The target was a bacterial addiction module toxin of the RelE/StbE family.

Target sequence: MSFALVTTQHFERRARKFLRKHPDLRQALRDTLDGLCRDPFQPKLKLHPLSGNLGGVQAVSVTYSYRVTLLVRVTEQEIVLLDIGTHDEVYR

Starting nanobody, numbered sequentially along the chain: QLQLVESGGGLVQAGGSMRLSCAASRNFDFFSMGWHRQAPGKQRELVAKIISSGTIYADSVKGRFTISRDNTKNTVYLQMNSLKVEDTAVYYCAALDFDDIKTYWGQGTQVTVSS

The two are predicted to dock like this:
């Protein structure tokens, strides 16, 4: 089951800032986003809900230290990209 | 800024073949390139995409459609074989730019498959 990515203005701004700060992680981010299109449920993405209070919002790993938050819209076959950053930055 | 222009659509009999082209206004080495389609009254859906580890196809087109690219012409193709009436839609070229993290869409090209 494949998914289309939908970016938000917030995600675009945050991802550009992330890539300016971490240009060495561009390929890792690309691999993460391409993997989401192919199958967001694959184990290496470590898709998981944000704990306790945000129904619908989930996170995947870009690296050990960095996450992308998103909504999976299964009926629409869309993934809405919400935020990117460290664990503390995206769970704030 | 990236401009995408689709071409190659039209009317075709069921069982026939058609090739769509998407010309990009500049080099797309740092883009994920793909095709989407939207049938009347339905939501836009991913058809095929070139990613760093290969290609992705929707289940409904796997084995019938092939996405490819020619980097020297800044062009992405969708070869569509064994066409079905259900393939009737407007087909859109799309690109995700990993330099500015923005999605670009073409204007679309109509594909109509008659029975």
């Amino acid at each position: 089951m494949s998914f289309a990515l939908v970016t938000t203005q917030h995600f675009e701004r945050r991802a550009r800032k992330f890539l300016r700060k971490h240009p060495d992680l561009r390929q890792a981010l690309r691999d993460t986003l391409d993997g989401l299109c192919r199958d967001p449920f694959q184990p290496k993405l470590k898709l998981h809900p944000l704990s306790g209070n945000l129904g619908g919002v989930q996170a995947v790993s870009v690296t050990y230290s960095y996450r992308v938050t998103l909504l999976v819209r299964v009926t629409e076959q869309e993934i809405v990209l919400l935020d990117i950053g460290t664990h503390d930055e995206v769970y704030r | 800024q990236l401009q995408l222009v689709e071409s190659g659509g039209g009317l075709v009999q069921a069982g026939g073949s058609m090739r769509l082209s998407c010309a990009a206004s500049r080099n797309f080495d740092f883009f994920s390139m793909g095709w989407h389609r939207q049938a009347p009254g339905k939501q836009r859906e991913l058809v095929a995409k070139i990613i760093s580890s290969g290609t992705i196809y929707a289940d409904s087109v796997k084995g019938r459609f092939t996405i490819s690219r020619d980097n020297t012409k800044n062009t992405v193709y969708l070869q569509m074989n064994s066409l079905k009436v259900e393939d009737t839609a407007v087909y859109y070229c799309a690109a995700l730019d990993f330099d500015d993290i923005k999605t670009y869409w073409g204007q679309g090209t109509q594909v109509t498959v008659s029975s």

None of these binders was made or assayed, so all structures and binding effects are predictions.

The first mutant combined D99→S and T103→I in the binder's CDR3. D99 had formed a salt bridge with target R26, while T103 had grazed target T7 and E12. The predicted binding verdict was favorable, and this became the working design. S99 only brushed the target, but I103 packed against target T7, and binder I101 reached target L29. Added packing may have outweighed the lost salt bridge, though neither mutation could be credited alone.

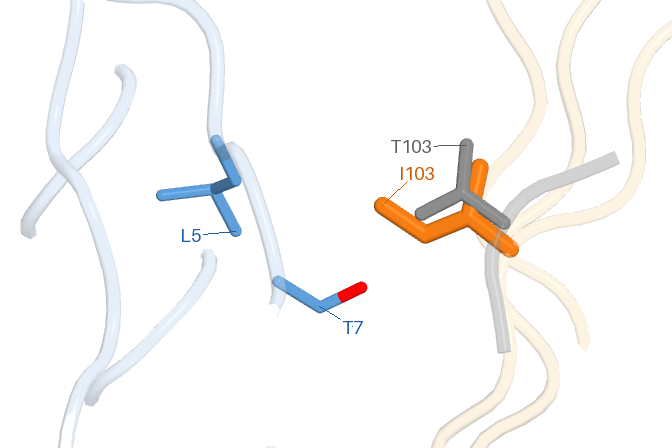
T103→I beside target L5 and T7, with the old side chain gray, the new one orange and target residues blue. These views use one predicted model apiece and draw its polar contacts as dashes; a bond that most other predictions lack is treated as absent in the text.

Next came S53→Y and F98→W. S53 had skimmed target R38, while F98 had packed against target R30 and L33 and made a backbone hydrogen bond to R26. Modeling suggested much looser binding, and both were dropped. No reliable pose emerged, so crowding by the larger rings was only a possible explanation.

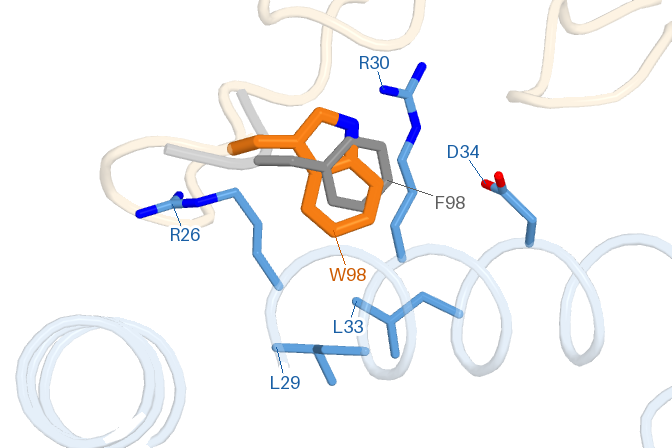
F98→W with target R26, L29, R30, L33 and D34.

Y57→F removed a hydroxyl from a CDR2 residue that scarcely reached target S2. In predicted binding, it was neither a gain nor a loss, and Y57 stayed. Phenylalanine made the same glancing contact, suggesting that the hydroxyl contributed little.

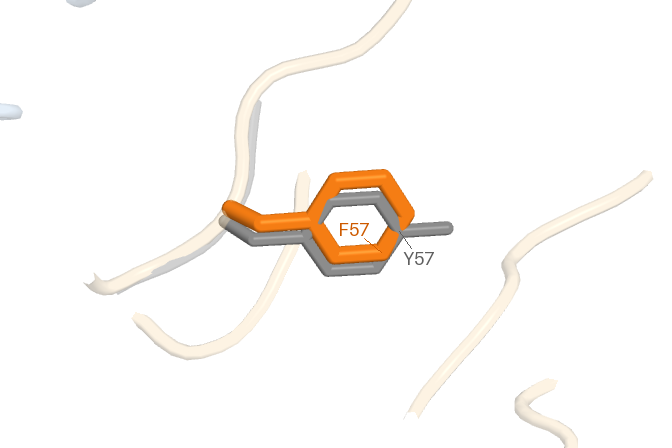
Y57→F, with no target residue near enough to draw.

S99→T was paired with I101→T. S99 had brushed target L19 and R26, whereas I101 had nestled among target F11, A15, L19 and L29. The computed verdict was strongly unfavorable, and the pair was discarded. The binder could not be placed with confidence. A small polar residue at 101 probably suited that hydrophobic patch poorly, although S99→T may have contributed.

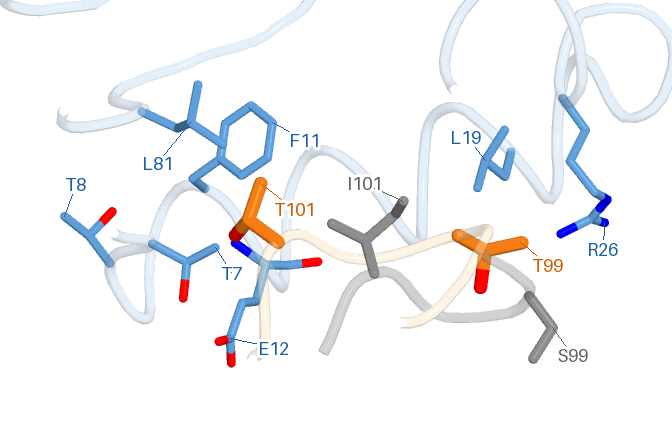
S99→T and I101→T laid onto the earlier pose, with target T7, T8, F11, E12, L19, R26 and L81.

F31→V in CDR1 came with the reversion I103→T. F31 had lightly touched target R30, and I103 had rested against target T7. The modeled complex suggested tighter binding, and both entered the working design. In a shifted pose, V31 packed against target R30 and L33, while T103 hydrogen-bonded to target T7 and, through its backbone, E12. Target R30 also gained a salt bridge from binder D29 and a backbone hydrogen bond from binder F30. The smaller valine may have let CDR1 settle against this helix, but its effect was not isolated.

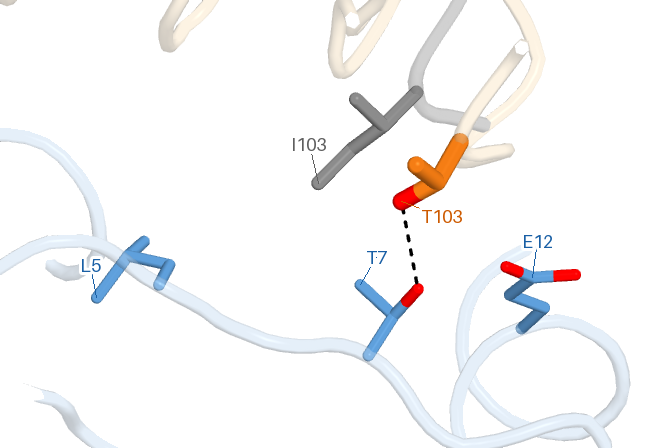
I103→T with target L5, T7 and E12.

V31→M lengthened the side chain lying against target R30 and L33. Predicted binding neither improved nor declined, so valine remained. The pose shifted, and M31 made a backbone hydrogen bond to target R30. Binder D29 lost its salt bridge while binder S32 gained a hydrogen bond to target D34, among exchanges that apparently balanced out.

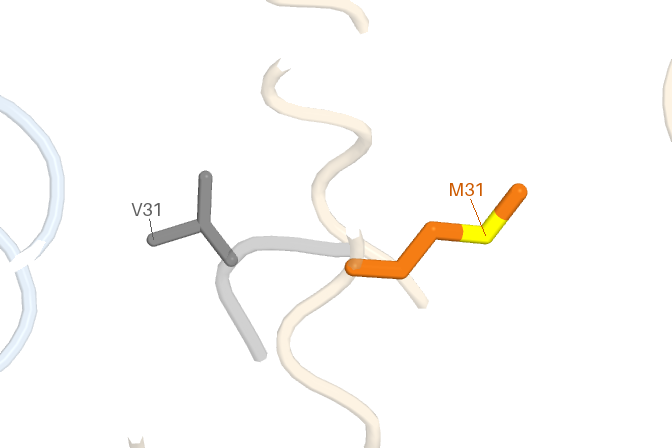
V31→M, with the old binder laid onto the new pose and no target residue close enough to draw.

I101→H altered the residue packed against target F11, A15, R16 and L19. The predicted verdict was heavily unfavorable, and isoleucine was retained. The binder adopted a different pose, with H101 against target V57, L71 and L82 and hydrogen-bonded to the backbone of L54. The original hydrophobic patch probably accommodated the polar ring poorly.

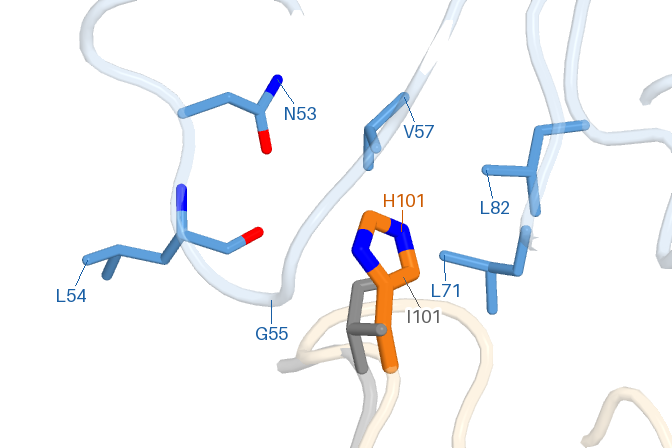
I101→H, with the old binder laid onto the new pose, beside target N53, L54, G55, V57, L71 and L82.

I51→F and L96→N came together. I51 had contacted target C37, and L96 had lain against L5 and T7 on a target strand. Modeling pointed to far weaker binding, and neither was kept. No dependable pose was available to explain this; extra bulk at 51 or lost hydrophobic packing at 96 could have been responsible.

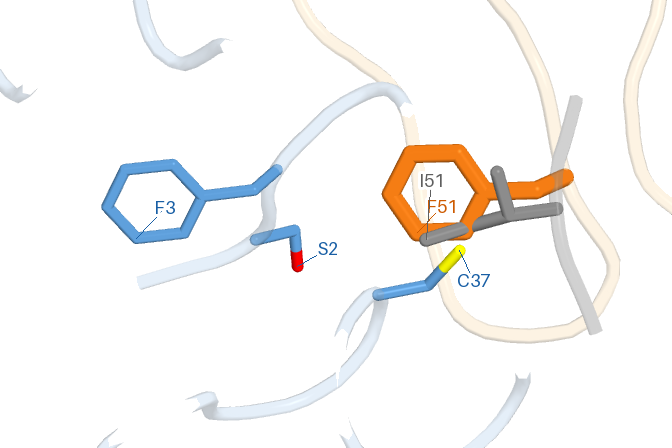
I51→F with target S2, F3 and C37.

Another mutant joined I56→V with F98→Q. I56 had packed against target S2, F3 and A4, and F98 against target R26, L29, R30 and L33. In predicted binding this was a large step backward, leaving the working design unchanged. V56 still reached target S2 and F3, but Q98 retained only target R30. Losing the aromatic ring's broad contact with the helix seemed the likelier cause.

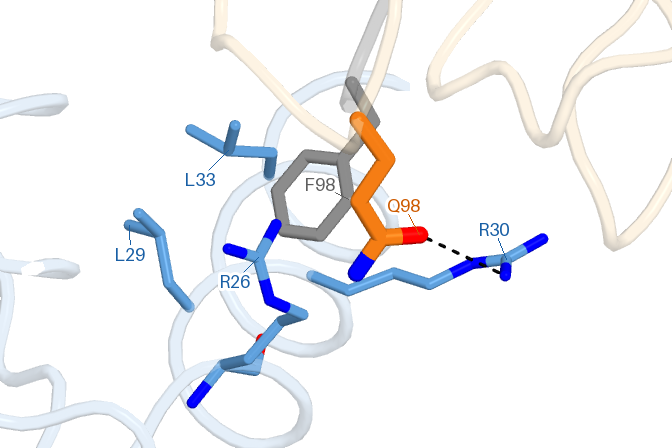
F98→Q with target R26, L29, R30 and L33.

S52→E added a charge where serine had just reached target D34. The computed verdict was neutral, and serine stayed. E52 lay near the like charges of target D31 and D34, but its backbone and binder S53 both hydrogen-bonded to D34, perhaps offsetting the repulsion.

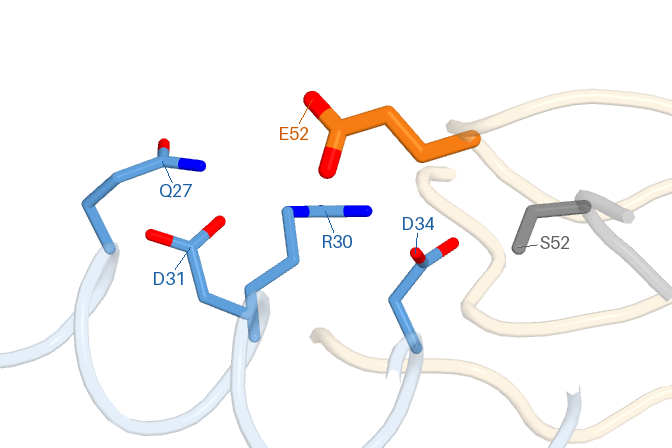
S52→E with target Q27, R30, D31 and D34.

K102→Y was combined with T103→K. K102 had leaned on target E12, and T103 had hydrogen-bonded to target T7 and E12. The modeled complex suggested looser binding, so both were set aside. Y102 kept the packing, whereas K103 traded threonine's bonds for one to the backbone of target L5. That trade, or removing a positive charge near target E12, may have been costly.

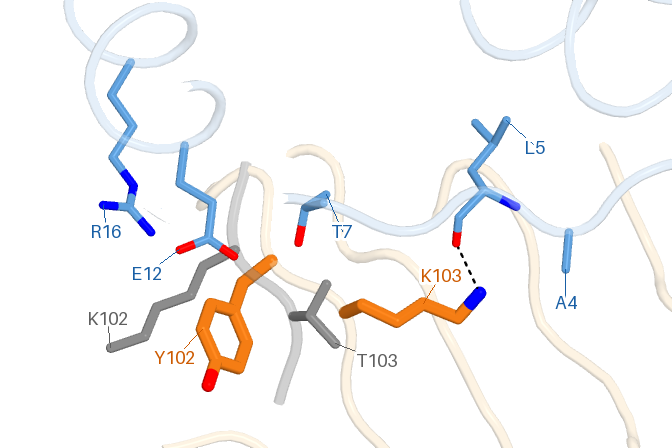
K102→Y and T103→K with target A4, L5, T7, E12 and R16.

I101→L moved the branch point of the side chain lying against target F11, A15, R16 and L19. In predicted binding, it was about level with the working design, and isoleucine stayed. L101 packed only against target A15, and binder T103 lost its hydrogen bond to target T7, but binder L46, K49 and I51 gained contacts with target S2, C37 and D34, respectively. Leucine's similar size and nonpolar character probably made the swap tolerable.

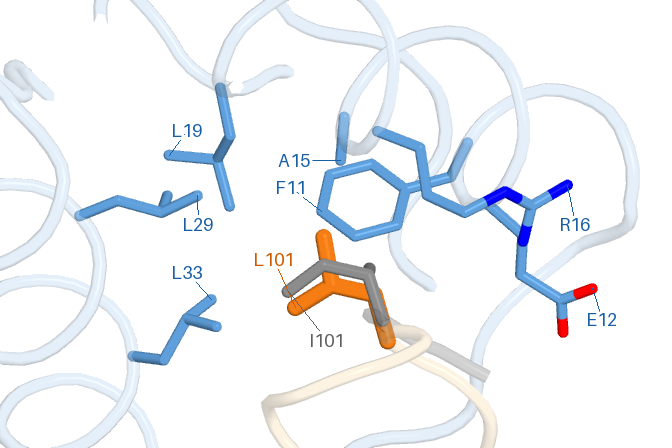
I101→L with target F11, E12, A15, R16, L19, L29 and L33.

F30→D replaced a binder residue whose backbone had hydrogen-bonded to target R30. The predicted verdict was unfavorable, and phenylalanine remained. D30 formed salt bridges with target R26 and R30, but binder D29 lost its own, and binder V31 left target L33. Surface salt bridges often repay little, and these apparently did not cover the losses.

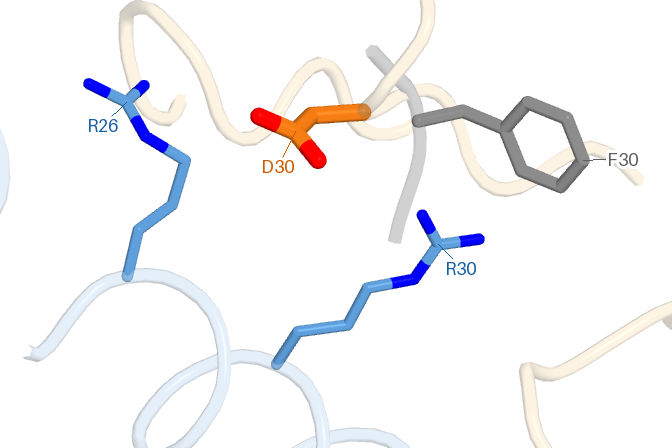
F30→D, with the old binder laid onto the new pose, beside target R26 and R30.

V31→S changed the binder residue packed against target R30 and L33. The modeled complex suggested looser binding, and valine was kept. Serine only skimmed target R30, L33 and D34. Since methionine had been tolerated, the position seemed to prefer a medium-sized nonpolar side chain.

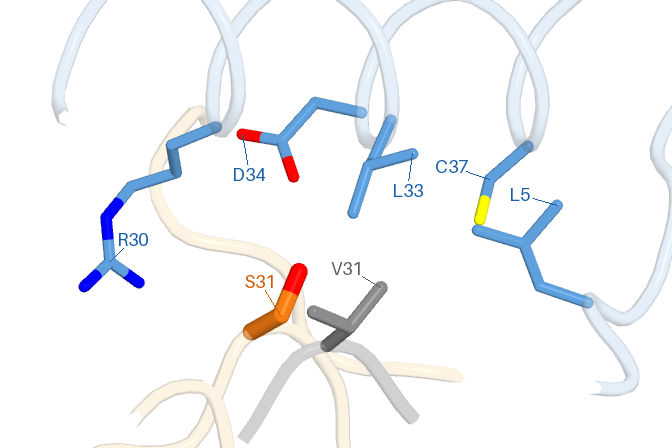
V31→S with target L5, R30, L33, D34 and C37.

S32→F changed a CDR1 residue that had made no consistent target contact. For predicted binding it was a large improvement, and this became the working design. F32 packed against target A4, L5 and C37, probably filling a hydrophobic space that serine had left open. Binder L46 and K49 also gained contacts with target S2.

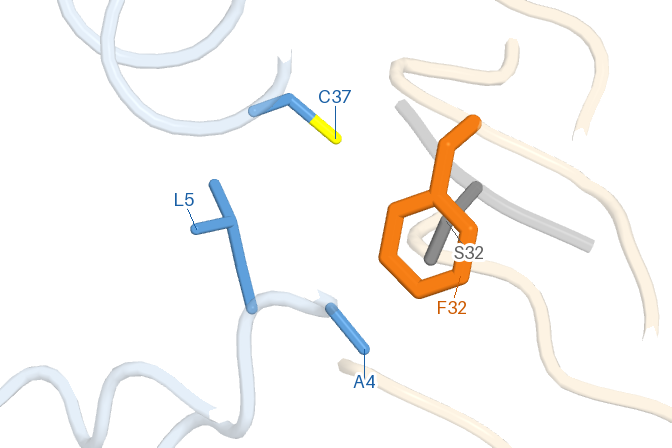
S32→F with target A4, L5 and C37.

D100→E accompanied T103→S. D100 had made a backbone hydrogen bond to target R16, while T103 had hydrogen-bonded to the backbone of target L5 and T7 and packed against V6. Predicted binding fell behind the working design, and neither was adopted. E100 preserved its bond, but S103 held only target T7. Threonine's methyl group may have helped seat it on the strand, though the two effects were not separated.

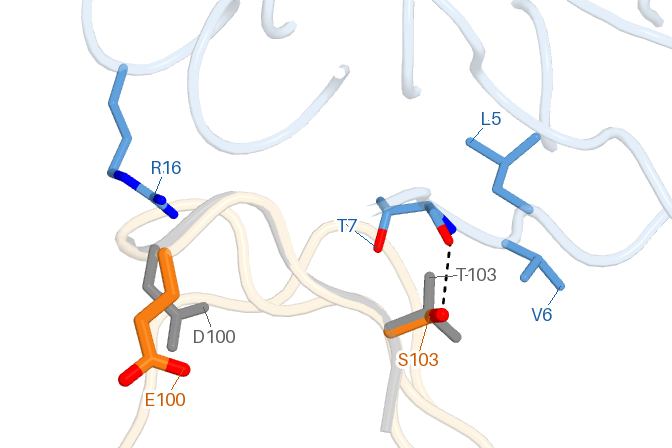
D100→E and T103→S with target L5, V6, T7 and R16.

I56→H changed a CDR2 residue resting against target S2. The computed verdict was favorable, and histidine was carried forward. H56 still packed against target S2, so its own contacts did not explain the gain. The benefit may have been indirect: in the binder's framework, H36 moved onto target E78, while L46 met target F3 and formed a backbone-to-backbone hydrogen bond with target E76.

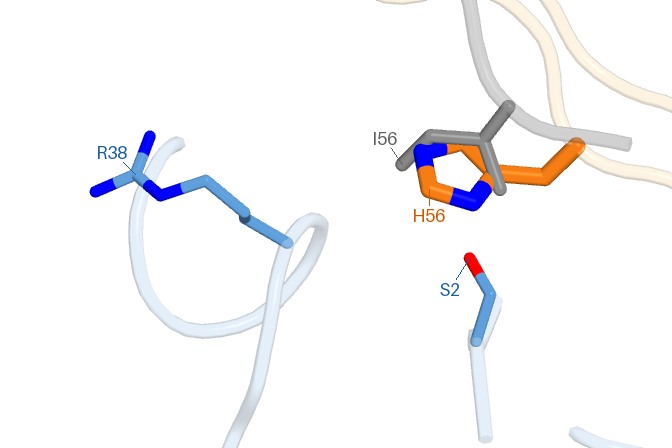
I56→H with target S2 and R38.

The best design overall carried F31→V, S32→F, I56→H and D99→S. It was predicted to bind far better than the start, with a confidently modeled interface.

Final sequence: QLQLVESGGGLVQAGGSMRLSCAASRNFDFVFMGWHRQAPGKQRELVAKIISSGTHYADSVKGRFTISRDNTKNTVYLQMNSLKVEDTAVYYCAALDFSDIKTYWGQGTQVTVSS

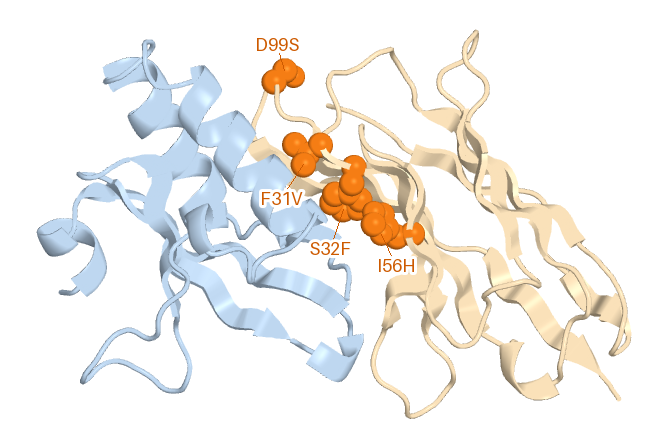
The whole final complex, with the target pale blue, the binder pale orange and side chains that differ from the start as orange spheres.

The predictions favored a hydrophobic core on the binder: valine at 31 against target R30 and L33, phenylalanine at 32 against target A4, L5 and C37, and isoleucine at 101 against target F11, A15 and L19, with leucine tolerated there. Paired mutations suggested, less firmly, keeping binder F98 on the target helix, I51 beside target C37, and L96 and a branched residue such as T103 along the target strand. Around this core, the favored design had histidine at 56 and salt bridges from binder D29 and R44 to target R30 and E78, respectively. The predictions argued against polar replacements at 31 and 101, probably also at 96 and 98, and against adding salt bridges at the expense of existing packing.